Biochemist: On this response regulator receiver protein, greasy helical side chains lie among charged and polar ones. How does a binder cover the former while satisfying the latter?

The target is: MDTLNILLVEDNESDILITQEILNQRSGLTILNSVTSAEEAILYLSKRGPFLFAEKPEVILLDLNLPKSDGFAVLVEVKSTTELMDIPVIILTSSSCDYDKEFAMKNGADLYLEKPLELHVMDQFLTERKANEDILLLNANHHKDFFCRPLS

The starting minibinder is: PYEKVDPEDYGLNPVVEKIRNDSPDFFFYRGDNVAAFAYKLADGEYSIAVRYDGNFYKFYYDAEEDELYLVARIER

Here is the predicted structure of the unmutated complex.
Amino acid sequence: MDTLNILLVEDNESDILITQEILNQRSGLTILNSVTSAEEAILYLSKRGPFLFAEKPEVILLDLNLPKSDGFAVLVEVKSTTELMDIPVIILTSSSCDYDKEFAMKNGADLYLEKPLELHVMDQFLTERKANEDILLLNANHHKDFFCRPLS
Amino acid sequence: PYEKVDPEDYGLNPVVEKIRNDSPDFFFYRGDNVAAFAYKLADGEYSIAVRYDGNFYKFYYDAEEDELYLVARIER
């Protein structure tokens, strides 16, 4: 049984509790830690201040709608930091506009979801991500965008 | 030990100008081909996380000396 360590960046207490309740339905052990601002998220990820002993999360759930900070800051920080760039960042937000989604995906977001969290979508994404790391040597083709390169 | 660089080469002139003028605790900047998040490490010292022209960078900015240093480059 694998433990999934999640960092949730969310300032709304009701949404934190709802997300925790949803994650409690997951079949594997899930450890959820939450922070309420971009600044706290950065301290957590860099193991500074109150987060000196924080464990590196395996996935970040990020709400873009943070009241004193731009949630995009967390995304850019993670993807610009060598030790953190491999952590998938899943946007989990209550409202979606085309610009915010386009900007998030352009800047390295790995998945964009609306609240509430759907476990099956997250788990399938994480399973596919791990499988793709293991089968890069295998041809993982899909019908509509097949790409073929000559072997040299 | 880190490479000193010119903010203009990364589209960061507006970022360093805001730091020098306002000394903010943190801010996010969006331009056409640059996205940057700057945060204060100490008085006059900043970390700047950047996406520029498809690649990710981390910089250290010494605002007292007006010197920008490249800490990391992650090409995508």

Structural biologist: We can compare variants. All structures and outcomes here are computed predictions, untested by experiment.

Biochemist: Does F to W at binder position 26 make a weaker or stronger partner?

Structural biologist: Weaker, by prediction. F26, on strand 1, only grazes the target's E39. The larger ring may not fit, but the variant cannot be placed reliably.

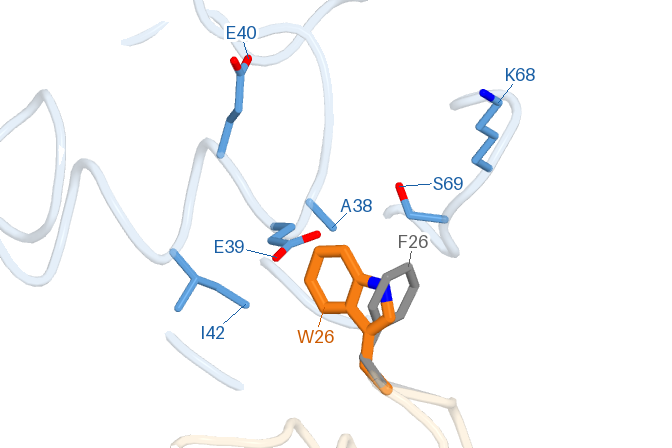
F to W at position 26, overlaid on the earlier pose, with the old side chain gray, the new orange, and target residues including E39 and I42 blue. Each close-up shows one of several predicted models, with close polar atoms joined by dashes; the discussion ignores those that don't recur across predictions.

Biochemist: If I introduce P to E at position 1 and Y to E at 52, does binding go down?

Structural biologist: Yes, predicted binding drops, and the placement becomes uncertain. Neither original residue steadily touches the target, so contacts don't explain it.

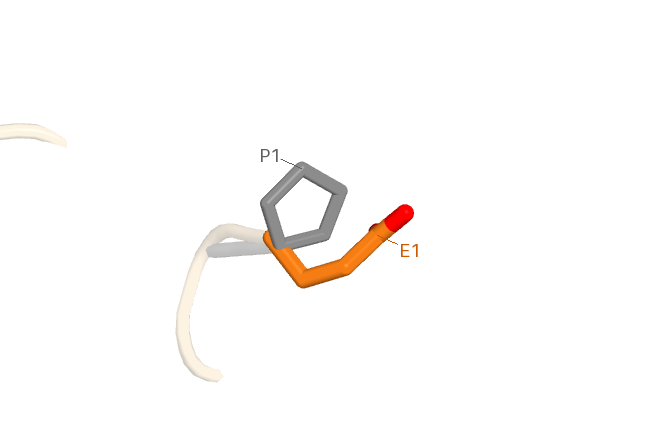
P to E at position 1, overlaid on the earlier pose, with no target residue nearby.

Biochemist: Is binding preserved with R to M at position 30 and F to K at 37?

Structural biologist: No, it's predicted to fall sharply, with no dependable pose. Methionine cannot keep R30's salt bridge to target D70, and lysine brings charge where F37 meets the target's nonpolar I42 and A73. Either could be responsible.

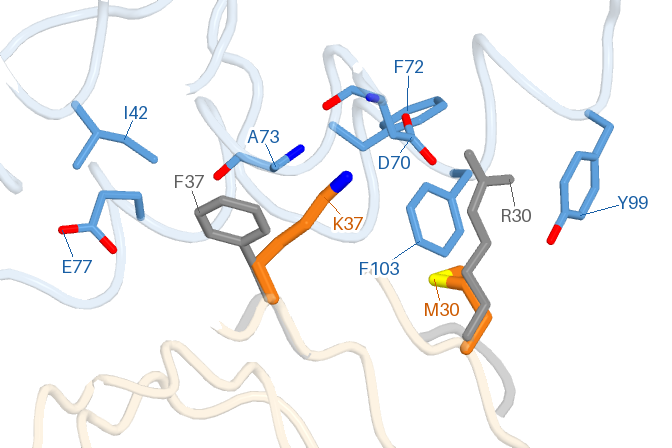
R to M at position 30 and F to K at 37, overlaid on the earlier pose near target I42, D70 and A73.

Biochemist: Would F to V at position 37 alone make any difference?

Structural biologist: Yes, much stronger predicted binding. This strand 2 residue keeps target A73 and trades I42 for E77. The binder's F26 now reaches target A38 and I42, and its V50 backbone hydrogen-bonds to target S80. The smaller side chain probably lets the sheet settle closer. This becomes the best design so far.

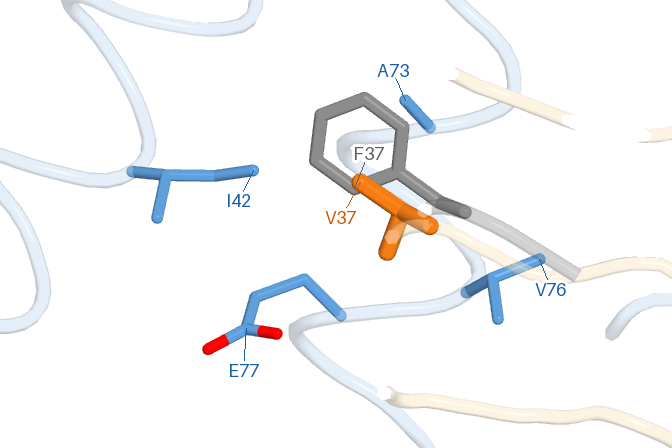
F to V at position 37, beside target I42, A73 and E77.

Biochemist: On that background, is I to D at position 74 weaker or stronger?

Structural biologist: Neither, in the prediction, so isoleucine stays. This loop position loses target S80 but still touches M85, suggesting a tolerant edge.

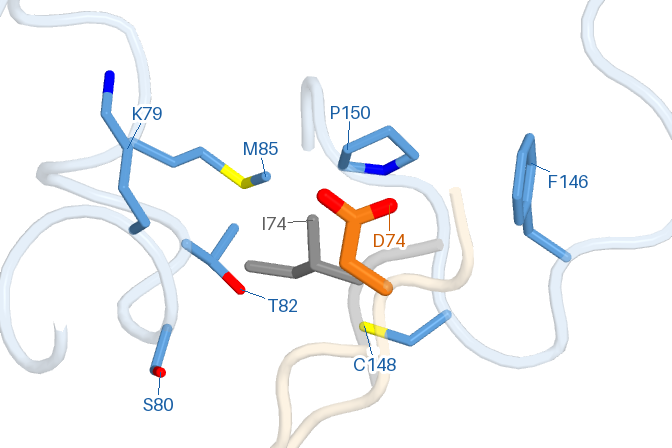
I to D at position 74, near target S80, T82 and M85.

Biochemist: If I introduce F to K at position 26, does binding drop?

Structural biologist: Yes, predicted binding drops steeply, with no reliable placement. F26 now lies against target A38, E39 and I42; lysine might pair with E39 but probably covers that patch poorly.

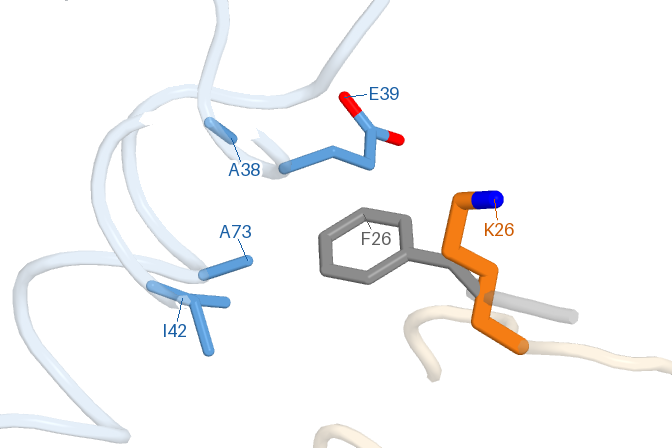
F to K at position 26, beside target A38, E39 and I42.

Biochemist: Is binding preserved with A to E at position 72?

Structural biologist: Preserved and improved, by prediction. Alanine on strand 5 hardly reaches target T82, whereas the longer glutamate hydrogen-bonds to it, a likely source of the gain. E72 is carried forward.

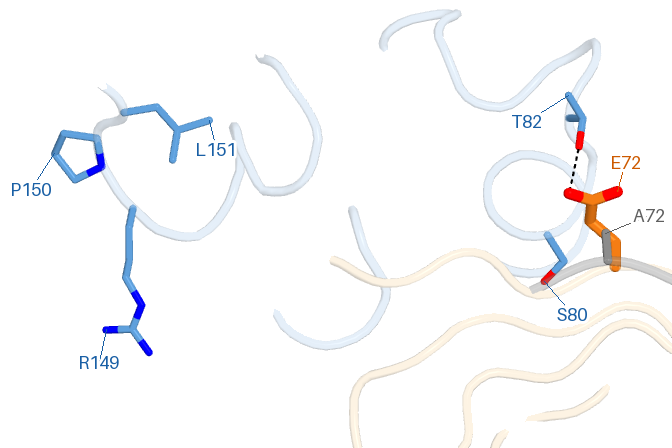
A to E at position 72, near target S80 and T82.

Biochemist: Would I to A at position 74 bind differently from the best design so far?

Structural biologist: Essentially no differently, as modelled. Alanine keeps target S80 and gives up T81 and M85, which apparently matter little here. Isoleucine stays.

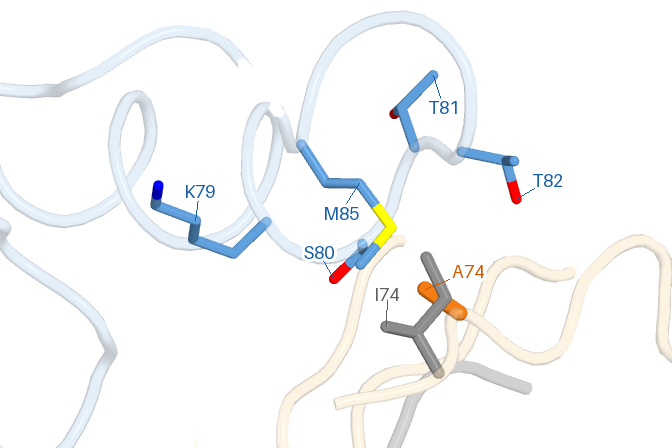
I to A at position 74, near target S80, T81 and M85.

Biochemist: Is F to M at position 26 with I to M at 74 weaker or stronger?

Structural biologist: Weaker, the prediction says. M26 retains target A38, E39 and I42 but loses A73, while M74 adds target T82. I suspect the missing ring, though the two changes aren't separated.

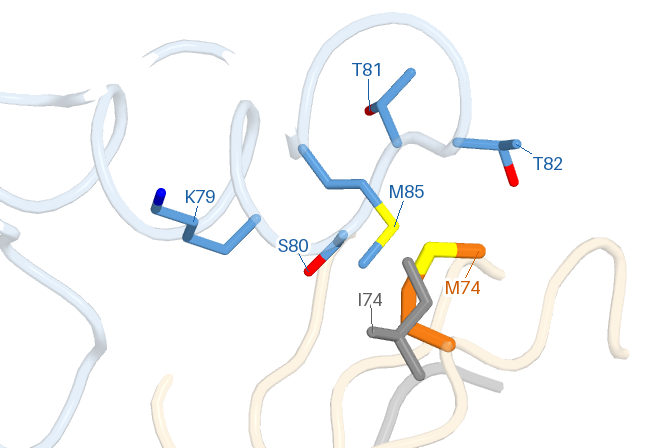
I to M at position 74, near target S80, T82 and M85.

Biochemist: If I introduce F to E at position 26, does binding go down?

Structural biologist: Yes, computed binding falls a long way. Glutamate loses target A38, I42 and A73 and sits beside E39, where like charges presumably repel. The binder's V37 and Y39 also stop nestling against target E77.

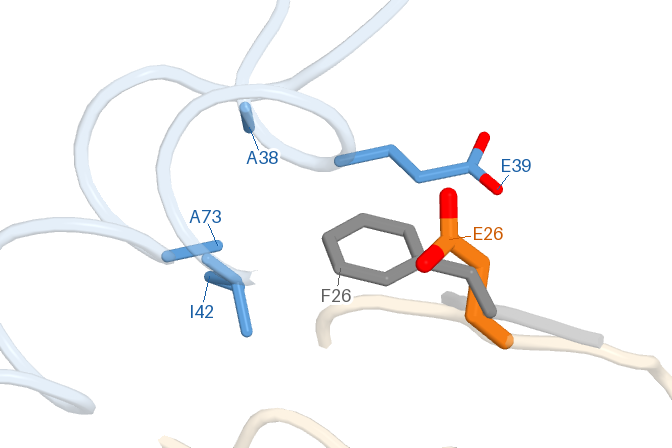
F to E at position 26, beside target A38, E39, I42 and A73.

Biochemist: Is binding preserved with R to W at position 30 and R to T at 51?

Structural biologist: No, it's greatly reduced in the prediction. Tryptophan touches target F72 and F103 but forfeits the D70 salt bridge and a hydrogen bond to Y99. T51 gains a hydrogen bond to target N107. Position 30 looks the likelier culprit, but isn't isolated.

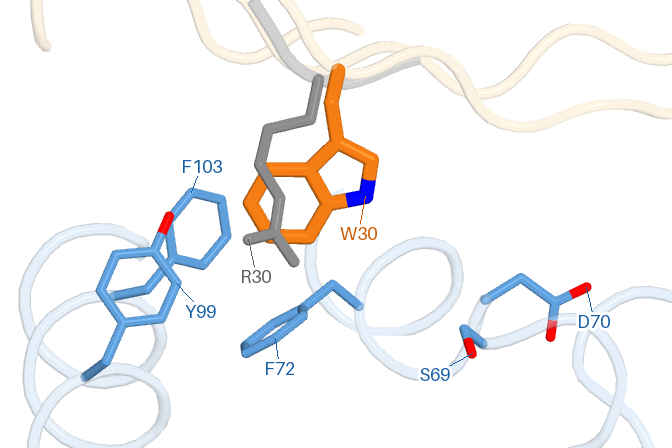
R to W at position 30, among target D70, F72, Y99 and F103.

Biochemist: Would F to R at position 28 with F to L at 56 alter binding?

Structural biologist: Yes, it's predicted to be far weaker, without a trustworthy pose. F28 covers target D70, F72, A73 and V76, a mostly nonpolar patch, while F56 rests against target K79, S80 and N107. Losing either ring could hurt.

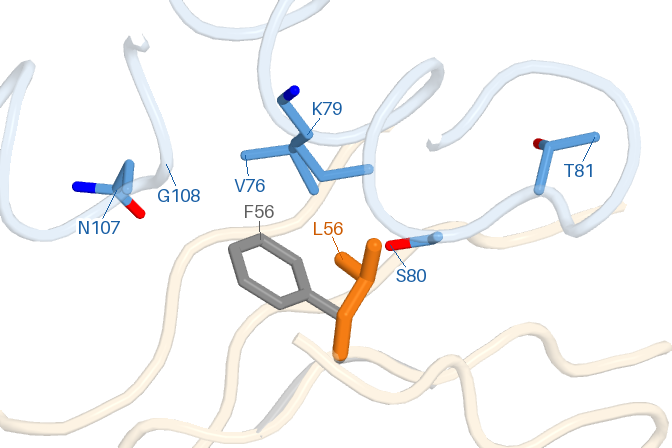
F to L at position 56, overlaid on the earlier pose near target K79, S80 and N107.

Biochemist: Does V back to F at position 37 make a weaker or stronger partner?

Structural biologist: Much weaker, as computed. F37 reclaims target I42, and the binder's F26 loses both I42 and A38. The two rings seem to compete for space.

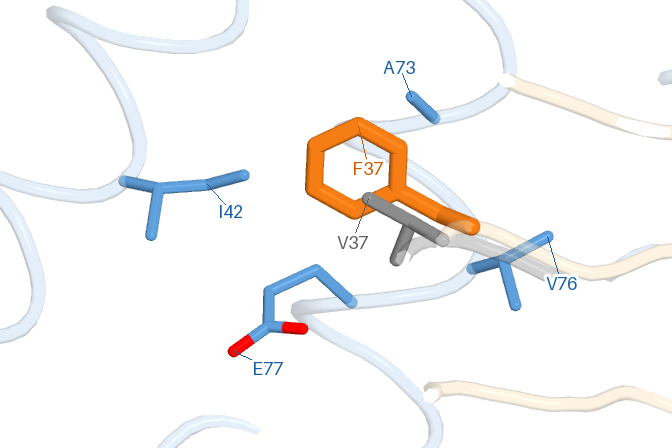
V to F at position 37, beside target I42, A73 and E77.

Biochemist: If I introduce A to S at position 49 and R to N at 51, does binding go down?

Structural biologist: No, predicted binding goes up. On strand 3, S49 hydrogen-bonds to target E77, and N51 to target N107 and the K106 backbone. Arginine's positive charge beside K106 also disappears. Either change may help, and both are kept.

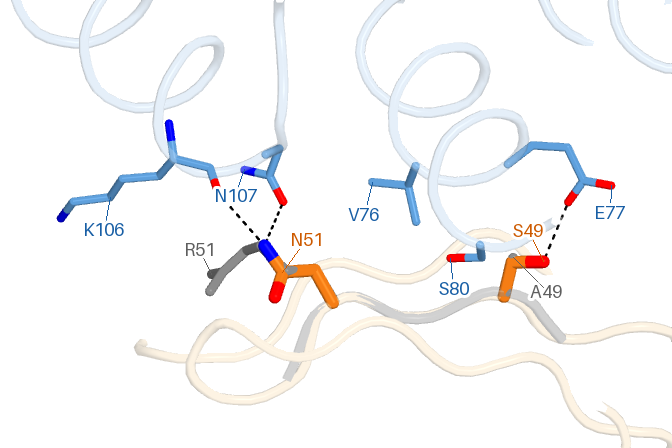
A to S at position 49 and R to N at 51, near target E77, K106 and N107.

Biochemist: Is binding preserved with D to E at position 22?

Structural biologist: Yes, essentially preserved in the model. Neither residue on this binder helix makes lasting contact with the target, and aspartate stays.

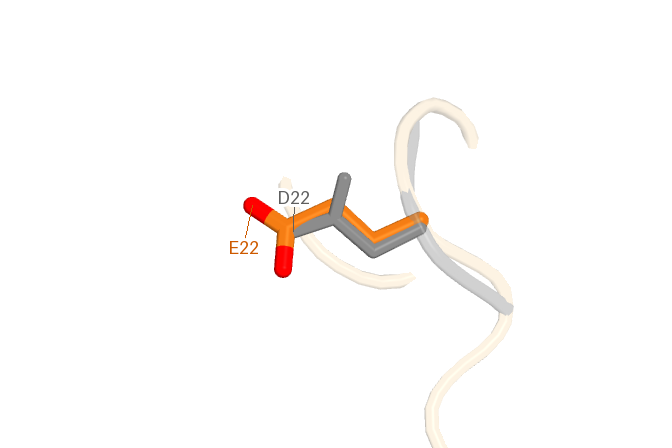
D to E at position 22, with no target residue nearby.

Biochemist: Would V to F at position 37 with E to Q at 72 bind any differently?

Structural biologist: Yes, more weakly, by prediction. Q72 keeps the hydrogen bonds to target T82 and removes a negative charge near E83. But F37 takes target I42 while the binder's F26 and Y39 lose it, echoing the apparent crowding with F37 alone.

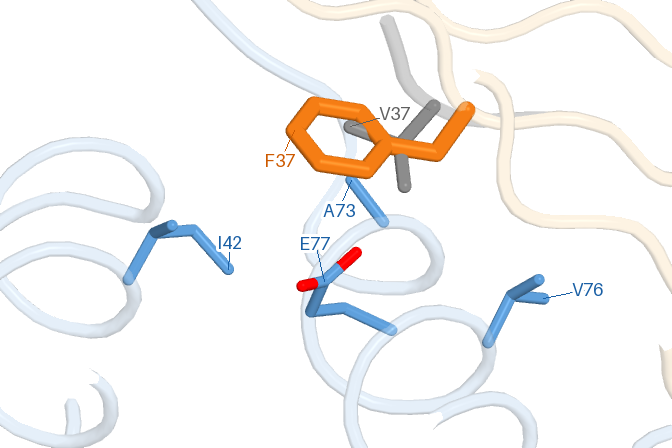
V to F at position 37, near target I42, A73, V76 and E77.

Biochemist: Which design comes out best overall?

Structural biologist: The one carrying V37, S49, N51 and E72, predicted to bind far better than the start, with a confidently modelled interface.

Its sequence is: PYEKVDPEDYGLNPVVEKIRNDSPDFFFYRGDNVAAVAYKLADGEYSISVNYDGNFYKFYYDAEEDELYLVERIER

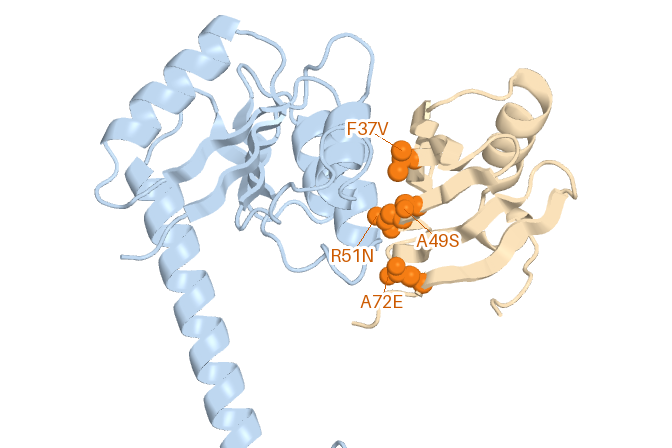
The final complex, with the target pale blue, the binder pale orange and side chains differing from the start as orange spheres.

Biochemist: So what does this target want from a binder?

Structural biologist: The predictions favor a sheet with a nonpolar core: F26 over target A38 and I42, F28 over target F72, A73 and V76, and a compact valine at 37. Around it they favor matched polar partners: R30 for target D70; Y39, S49 and K58 for target E77; a neutral amide at 51 for target K106 and N107; and a hydrogen-bonding side chain at 72 for target T82. F56 covers target K79 and S80, though it, like 28, 30, 49 and 51, is only changed alongside another position, and 39 and 58 are never varied.

Binder position 74 is forgiving. The things to avoid are a bulky ring at 37, replacing F26, especially with a charged residue, and probably sacrificing R30's salt bridge or the rings at 28 and 56.